# Side-chain swaps in a nanobody against a bacterial aldehyde dehydrogenase

Target, a bacterial aldehyde dehydrogenase or possibly one domain of it: MNISDETTAKEAIDMWRSKAPKEQLRRIRQAIETLELNQMHYENRGNEKGVIRSENAIDILSQRRMEIESEL

Starting nanobody: QWQLVESGGGLVQAGGSLRLSCTASGFTVSTSLIGWYRQTAGNEREWVAFIYSSGRTEYADSVKGRFTISRDNAKNTVYLQMNSLKPEDTAVYYCATVGPVSPGSTGTRVYWGQGTPVTVSS

Folding the sequences together gives this model.
């Protein structure tokens, strides 16, 4: 799954929902790190739309991470 | 107060070696994605290498086999070991990471160091 924006972040969260909480958190961490890498590249190239897209996707995943962590 | 400070740049002859350091404060390198970029005069900054929180590394094709990124968690420092240096490696080298805009925020921004200049003479 290519997670690059809010839509694909939400789709990934839904796909992962059936997995154990630790596995969901692991996948979220990996996705956030990929988006952080993308955010760095976009900022380096002056691609403001890409920066915003990456940040928004990170926000969605971070909120889901906090939800899962609050239930553990 | 996330901060990155590069050091170790200088003048070196072609074929030589140099090790750059990127020391972090306000966060822990062992749990972070850290990148090295470089910029030559009049050009855009180009990606050089990443080290992931897992310790996995990636390199730009132009530096593969010559450069090694590593970290020392006890010193909260990431290194870029540069071997077999070429005049084309002459640049200002920057390290970067992504972190929260403010404590507790889900918003993120890129943090850059001030850069350390490297000159490779022929």
């Amino acid at each position: 799954m290519n997670i690059s924006d809010e839509t694909t972040a939400k789709e990934a969260i839904d796909m992962w929902r059936s997995k154990a909480p630790k596995e969901q958190l692991r996948r979220i961490r990996q996705a956030i790190e990929t988006l952080e890498l993308n955010q760095m590249h976009y900022e380096n190239r002056g691609n403001e739309k890409g920066v915003i897209r990456s940040e928004n996707a990170i926000d969605i995943l971070s909120q889901r991470r906090m939800e899962i962590e609050s239930e553990l | 107060q996330w901060q990155l400070v590069e050091s170790g740049g200088g003048l070196v002859q072609a074929g030589g070696s140099l090790r750059l350091s990127c020391t972090a404060s306000g966060f822990t390198v062992s749990t972070s994605l850290i990148g090295w970029y470089r910029q030559t005069a009049g050009n855009e900054r180009e990606w050089v290498a990443f080290i992931y929180s897992s310790g996995r590394t990636e390199y730009a094709d132009s530096v593969k086999g010559r450069f090694t990124i590593s970290r020392d968690n006890a010193k909260n420092t990431v290194y870029l070991q540069m071997n077999s240096l070429k005049p084309e490696d002459t640049a200002v080298y920057y390290c970067a990471t992504v972190g929260p805009v403010s404590p507790g925020s889900t918003g993120t921004r890129v943090y850059w160091g001030q850069g350390t200049p490297v000159t490779v003479s022929s």

The site is helical, with residues numbered sequentially along each chain rather than by an antibody scheme. Target L37 and M40 form a hydrophobic patch bordered by E33, E36, Q39, H41, E43 and N44. The nanobody covers this stretch with its framework and all three binding loops (CDRs), while CDR3 also reaches the acidic target residues E55 and D59.

All structures and outcomes here are computed, not measured. Each mutant is built on and compared with the incumbent, the best design so far. Residues belong to the binder unless marked as the target's.

## V98A, T106Q and T108S

In CDR3, V98 rests against target E36 and M40, T106 hydrogen-bonds to target D59, and T108 to target Q39 and E55. In silico, these swaps should lower affinity.

A98 loses target M40, Q106 leaves target D59, and S108 bonds to target E43 instead. The loop appears to shift, though no single swap can be blamed.

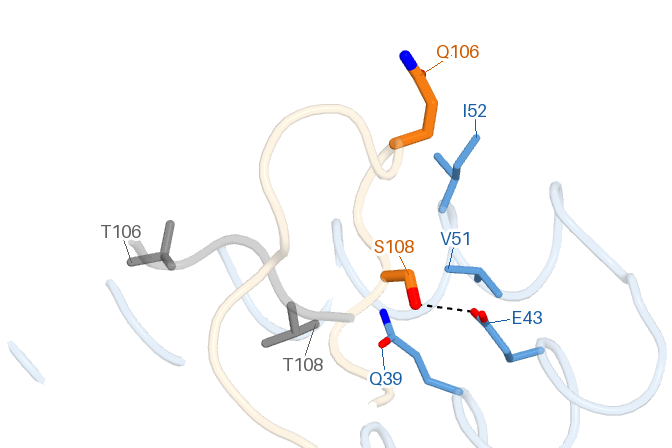
T106Q and T108S near target Q39, E43, V51 and I52, with the old binder laid onto the new pose (old side chains gray, new orange, target blue). In every panel, a dashed line is a polar contact in that particular model; the discussion ignores those that don't recur across predictions.

## L33D and R109Y

L33 in CDR1 nestles among target E33, E36, L37 and M40, while R109 in CDR3 grazes target Q39. Here is what the pair does to predicted affinity: it lowers it sharply.

No reliable binding arrangement emerges. Aspartate probably suits neither the hydrophobic patch nor the neighbouring glutamates.

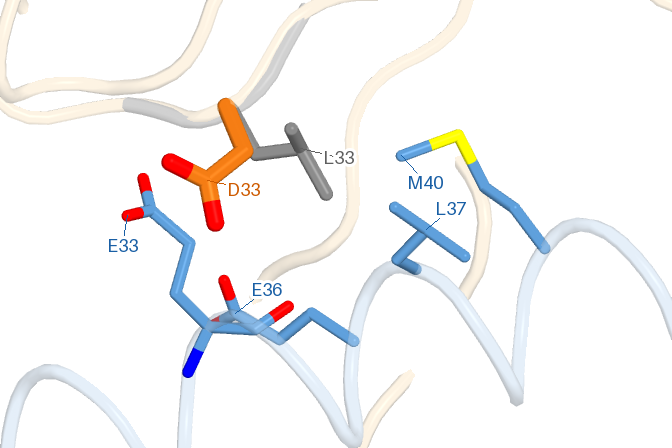
L33D laid onto the earlier pose, beside target E33, E36, L37 and M40.

## F50Y and T106R

F50 in CDR2 lies against target L37, M40 and H41, and T106 touches target D59 and S62. This mutant's modelled affinity is higher, and it becomes the incumbent.

Y50 keeps the ring's packing and adds a hydrogen bond to target H41, while R106 forms a salt bridge with target D59. Either could explain the gain.

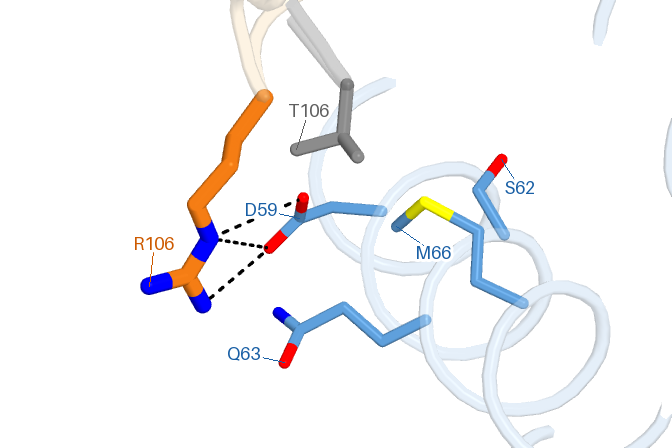
T106R with target D59, S62, Q63 and M66.

## S53N and R106Y

S53 in CDR2 hydrogen-bonds to target E33 through both backbone and side chain, and R106 pairs with target D59. The predicted verdict on binding: much worsened.

N53 keeps only the backbone bond, and Y106 lies against target D59 and Q63 without a salt bridge. Both lost polar interactions may matter.

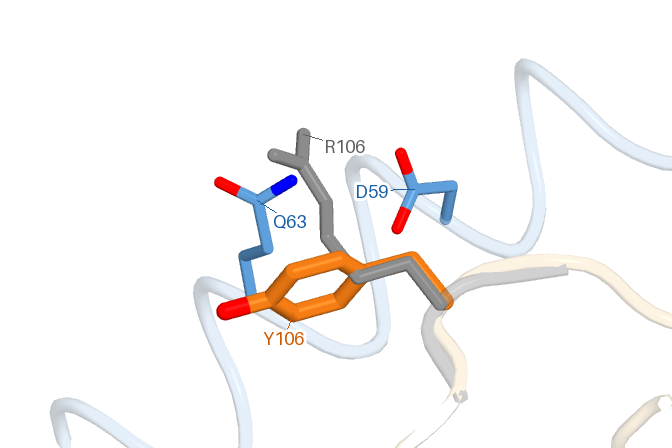
R106Y with target D59 and Q63.

## Y50H and R106F

Y50 contacts target L37, M40 and H41, while R106 offsets the charge of target D59. In silico, these swaps should leave affinity about the same, so the incumbent stays.

H50 retains only target L37, but F106 spreads across target D59, Q63 and M66. New packing may balance the losses, which suggests the salt bridge is replaceable.

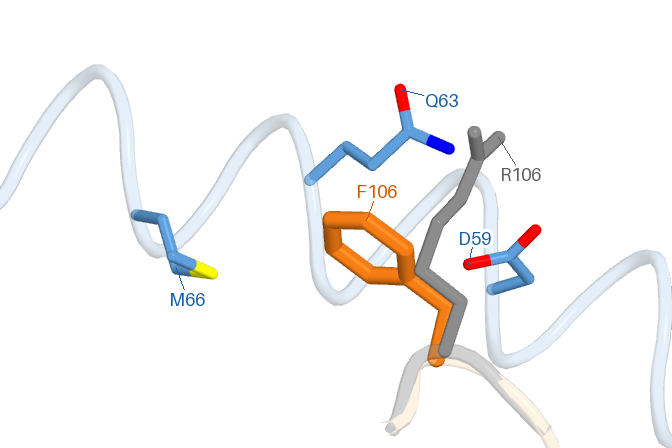
R106F with target D59, Q63 and M66.

## G35L and R106K

G35 in CDR1 scarcely reaches target M40, and R106 pairs with target D59. The computed effect of these swaps is to lower affinity.

L35 meets target M40 as L33 loses it, and K106 only brushes target D59. Added bulk may displace existing packing, and positive charge evidently does not guarantee a salt bridge.

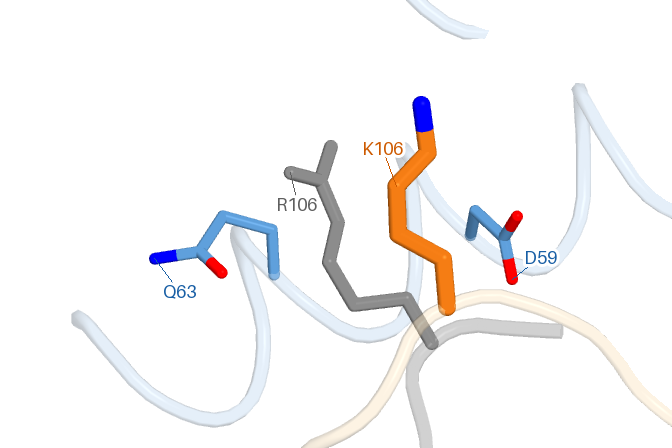
R106K with target D59 and Q63.

## L33F and V98L

L33 and V98 both press against target E36 and M40. This mutant's predicted affinity is far below the incumbent's.

The complex cannot be modelled with confidence. Both replacements are hydrophobic but larger, so crowding is a plausible cause.

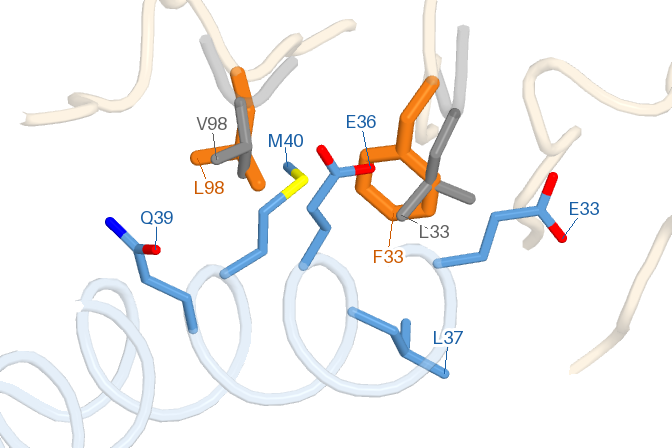
L33F and V98L with target E33, E36, L37, Q39 and M40.

## T108Q

T108 makes backbone hydrogen bonds with target Q39 and E55, and its hydroxyl also bonds to that glutamine. The modelled verdict on binding: worsened.

Q108 finds no lasting contact, and neighbouring loop contacts rearrange. This lone swap suggests that the short, branched threonine holds CDR3 in place.

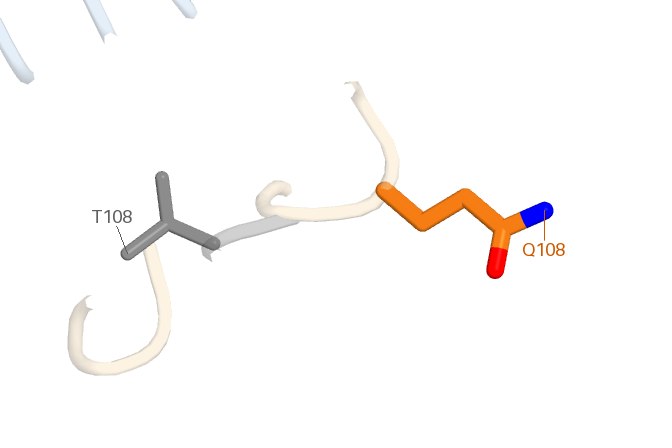
T108Q, with the old binder laid onto the new pose and no target residue close enough to draw.

## Y50F, Y52F and G107R

Y50 bonds to target H41, its CDR2 neighbour Y52 covers target E33 and L37, and G107 in CDR3 skims target E55. In silico, the combination should hardly alter affinity, and it is not kept.

F50 loses the hydrogen bond and F52 loses target L37, while R107 forms a salt bridge with target E55. These changes may cancel.

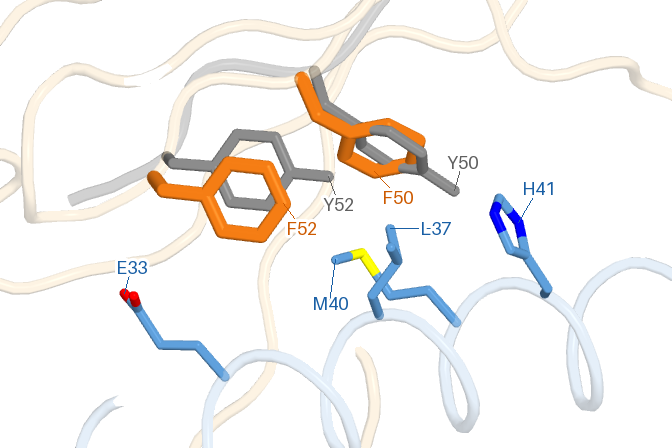
Y50F and Y52F with target E33, L37, M40 and H41.

## L33W, Y52T and A96V

L33 and Y52 share target E33 and L37, while A96 in CDR3 lies at the edge of target M40. Here is what these swaps do to expected affinity: they cut it steeply.

No dependable pose results. Tryptophan may be too bulky for the leucine's niche, although its effect is not isolated.

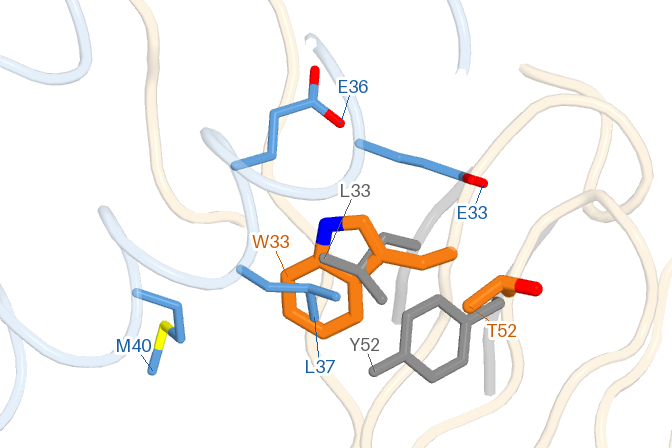
L33W and Y52T with target E33, E36, L37 and M40.

## L33M and G35V

L33 sits on the hydrophobic patch, where G35 only just reaches target M40. Compared with the incumbent, this mutant has lower predicted affinity.

M33 keeps the leucine's partners and V35 meets target M40, but Y52 loses target L37. As with G35L, filling this space may disturb nearby packing.

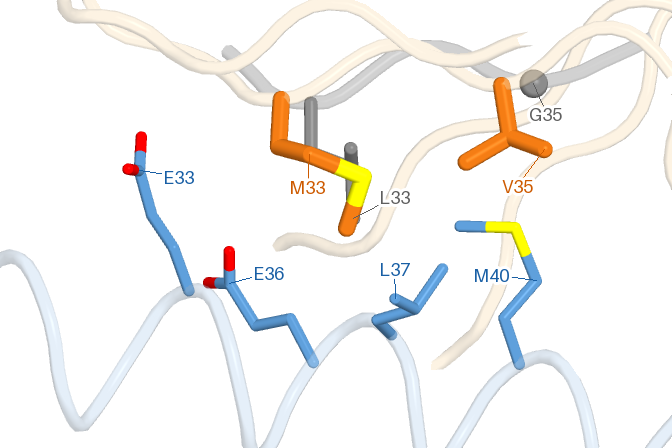
L33M and G35V with target E33, E36, L37 and M40.

## T97Q and R109K

In CDR3, T97 and R109 make only glancing contact with target M40 and Q39, respectively. The computed verdict on binding: greatly worsened.

The binder has no convincing placement, a result that such faint original contacts do not explain.

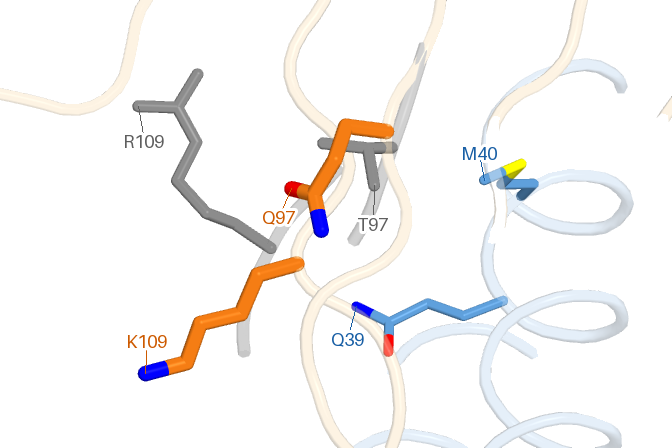
T97Q and R109K laid onto the earlier pose, beside target Q39 and M40.

## G107R

G107, which skims target E55, is now swapped alone. In silico, affinity should stay about level, and the incumbent remains.

R107 forms salt bridges with target E55 and D59 and a hydrogen bond with target N56. The cost of stripping water from these charges may offset their attraction.

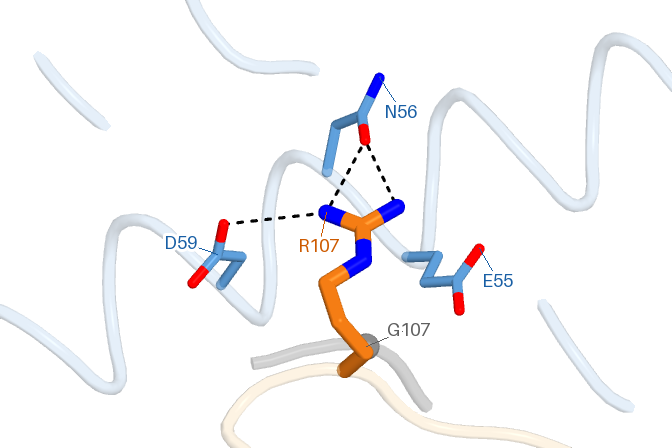
G107R with target E55, N56 and D59.

## S32H, Y50F and R106T

S32 in CDR1 grazes target E33, Y50 bonds to target H41, and R106 pairs with target D59. The predicted effect of these swaps is to reduce affinity.

H32 remains peripheral, F50 lacks the hydrogen bond, and T106 replaces the salt bridge with a hydrogen bond. Undoing the earlier favorable pair probably accounts for the decline.

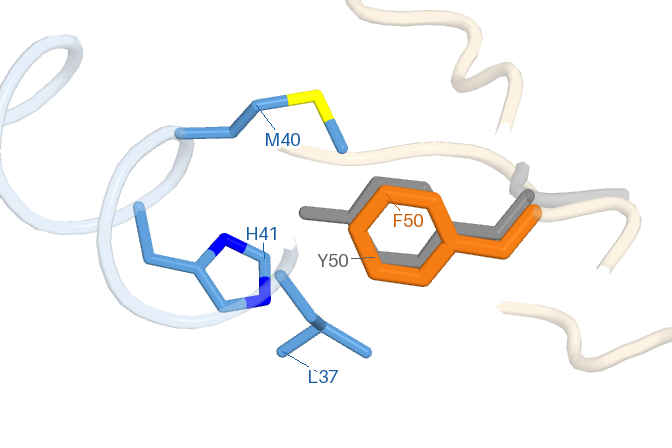
Y50F with target L37, M40 and H41.

## Y52L, R56G and G107R

Y52 covers target E33 and L37, R56 in CDR2 has no stable partner on the target, and G107 skims target E55. This mutant's computed affinity exceeds the incumbent's, and all three swaps are carried forward.

L52 touches only target E33, and neither G56 nor R107 holds a steady contact, although R106 gains packing against target S62 and M66. The contacts do not clearly explain the improvement.

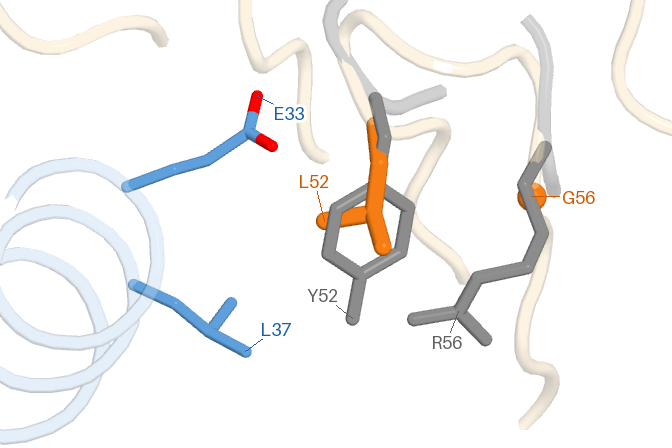
Y52L and R56G with target E33 and L37.

## R106T

R106 now stretches over target D59, S62, Q63 and M66, retaining its salt bridge. The predicted verdict on binding: improved, making this mutant the incumbent.

T106 hydrogen-bonds to target D59 and still touches target S62 and Q63, while R107 settles onto target E55, N56 and D59. The adjacent arginines may have competed for one acidic patch, which threonine leaves open to R107.

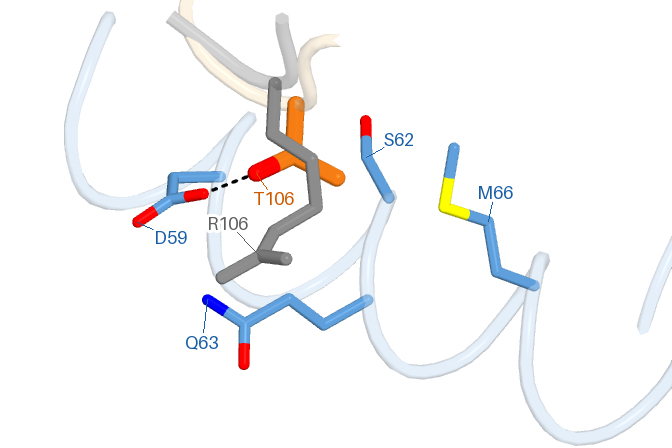
R106T with target D59, S62, Q63 and M66.

## L33V, V98K and T106R

L33 spans target E33, E36, L37 and M40, V98 touches target E36, and T106 bonds to target D59. In silico, these swaps should weaken binding severely.

V33 keeps only target M40, and R106 leaves target D59. K98 forms a salt bridge with target E55, against which R107 no longer packs. The new ion pair apparently cannot repay these losses.

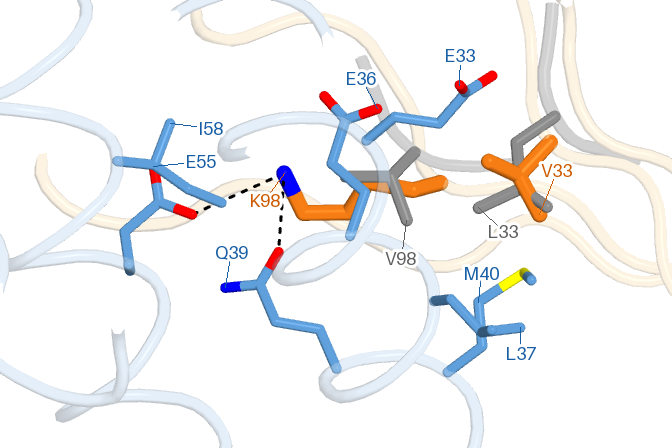
L33V and V98K with target E33, E36, L37, Q39, M40, E55 and I58.

## Y50F, G56E and T106R

In the incumbent, Y50 touches only target L37, G56 has no steady contact, and T106 bonds to target D59. Here is what the combination does to modelled affinity: it lowers it greatly.

F50 keeps its contact and E56 finds none. R106 pairs with target D59 at the expense of R107's packing there, again suggesting competition. E56 also adds negative charge, perhaps unfavorably for an acidic site.

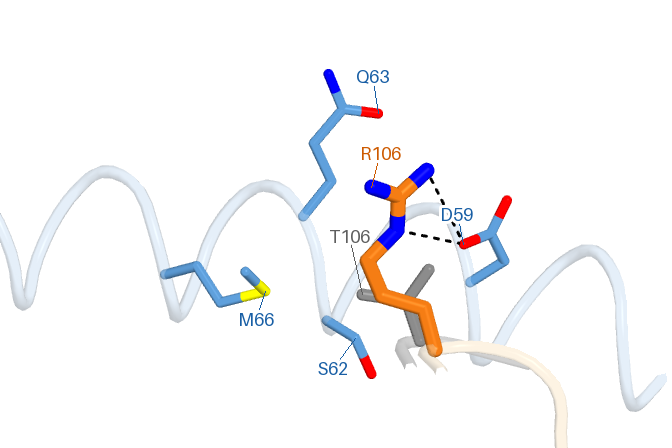
T106R with target D59, S62, Q63 and M66.

## Y50F, L52F and T106R

Y50 rests on target L37, L52 on target E33, and T106 on target D59, S62 and Q63. This mutant's expected affinity is far lower than the incumbent's.

Both phenylalanines broaden the hydrophobic contact, yet R107 again loses its packing against target D59 as R106 pairs with it. Arginine competition is a likely contributor, though the other swaps may share responsibility.

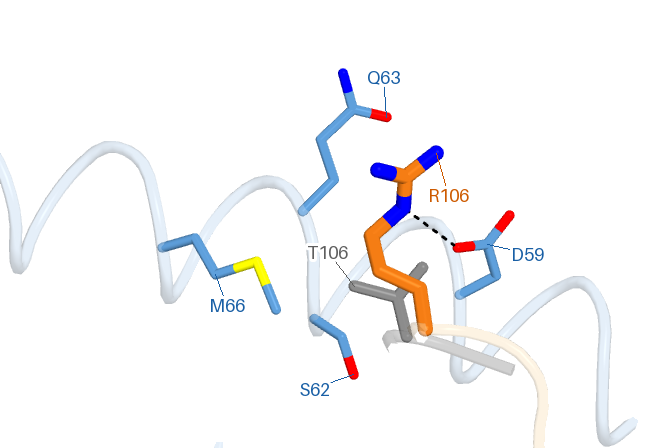
T106R with target D59, S62, Q63 and M66.

## The design with F50Y, Y52L, R56G and G107R

The best design overall is the incumbent produced by R106T: QWQLVESGGGLVQAGGSLRLSCTASGFTVSTSLIGWYRQTAGNEREWVAYILSSGGTEYADSVKGRFTISRDNAKNTVYLQMNSLKPEDTAVYYCATVGPVSPGSTRTRVYWGQGTPVTVSS

It carries F50Y, Y52L, R56G and G107R, with position 106 back at its starting threonine. Its predicted binding is far better than the starting nanobody's, and its interface is modelled with confidence.

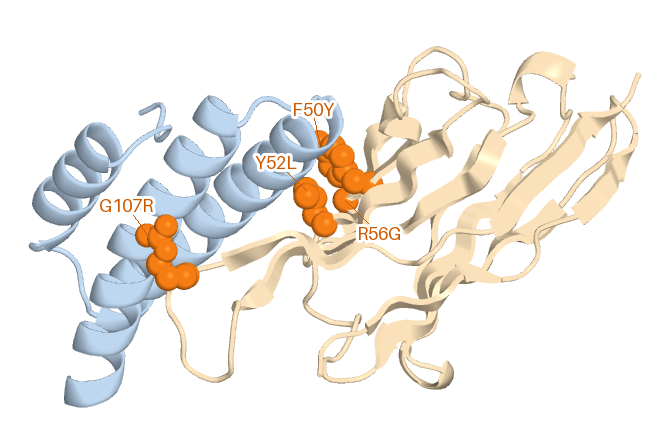
The whole final complex, with the target pale blue, the binder pale orange and side chains that differ from the start as orange spheres.

## What the predictions favor

The predictions favor closely fitted hydrophobic side chains around target E36, L37 and M40: leucine at binder position 33 and valine at 98, with G35 and A96 left small. Every mutant altering these positions fares worse, though always with accompanying swaps. Framework residues Y37, R45, W47 and W112, together with V110 in CDR3, cover the target surface from Q39 to N44 and remain untested. In CDR2, the favored combination is Y50, L52 and G56, whose separate contributions are unresolved.

At the polar rim, the predictions favor short hydroxyl side chains: S53 for target E33, T108 for target Q39 and, once R107 is present, T106 for target D59. The acidic patch around target E55 and D59 appears best served by a single arginine at 107 beside that threonine.

Changes to avoid include charge or altered size at 33, extra bulk at 35, glutamine at 108, and a return to arginine at 106 in the final design. The outcome of T97Q with R109K also argues for caution at CDR3 positions that hardly contact the target.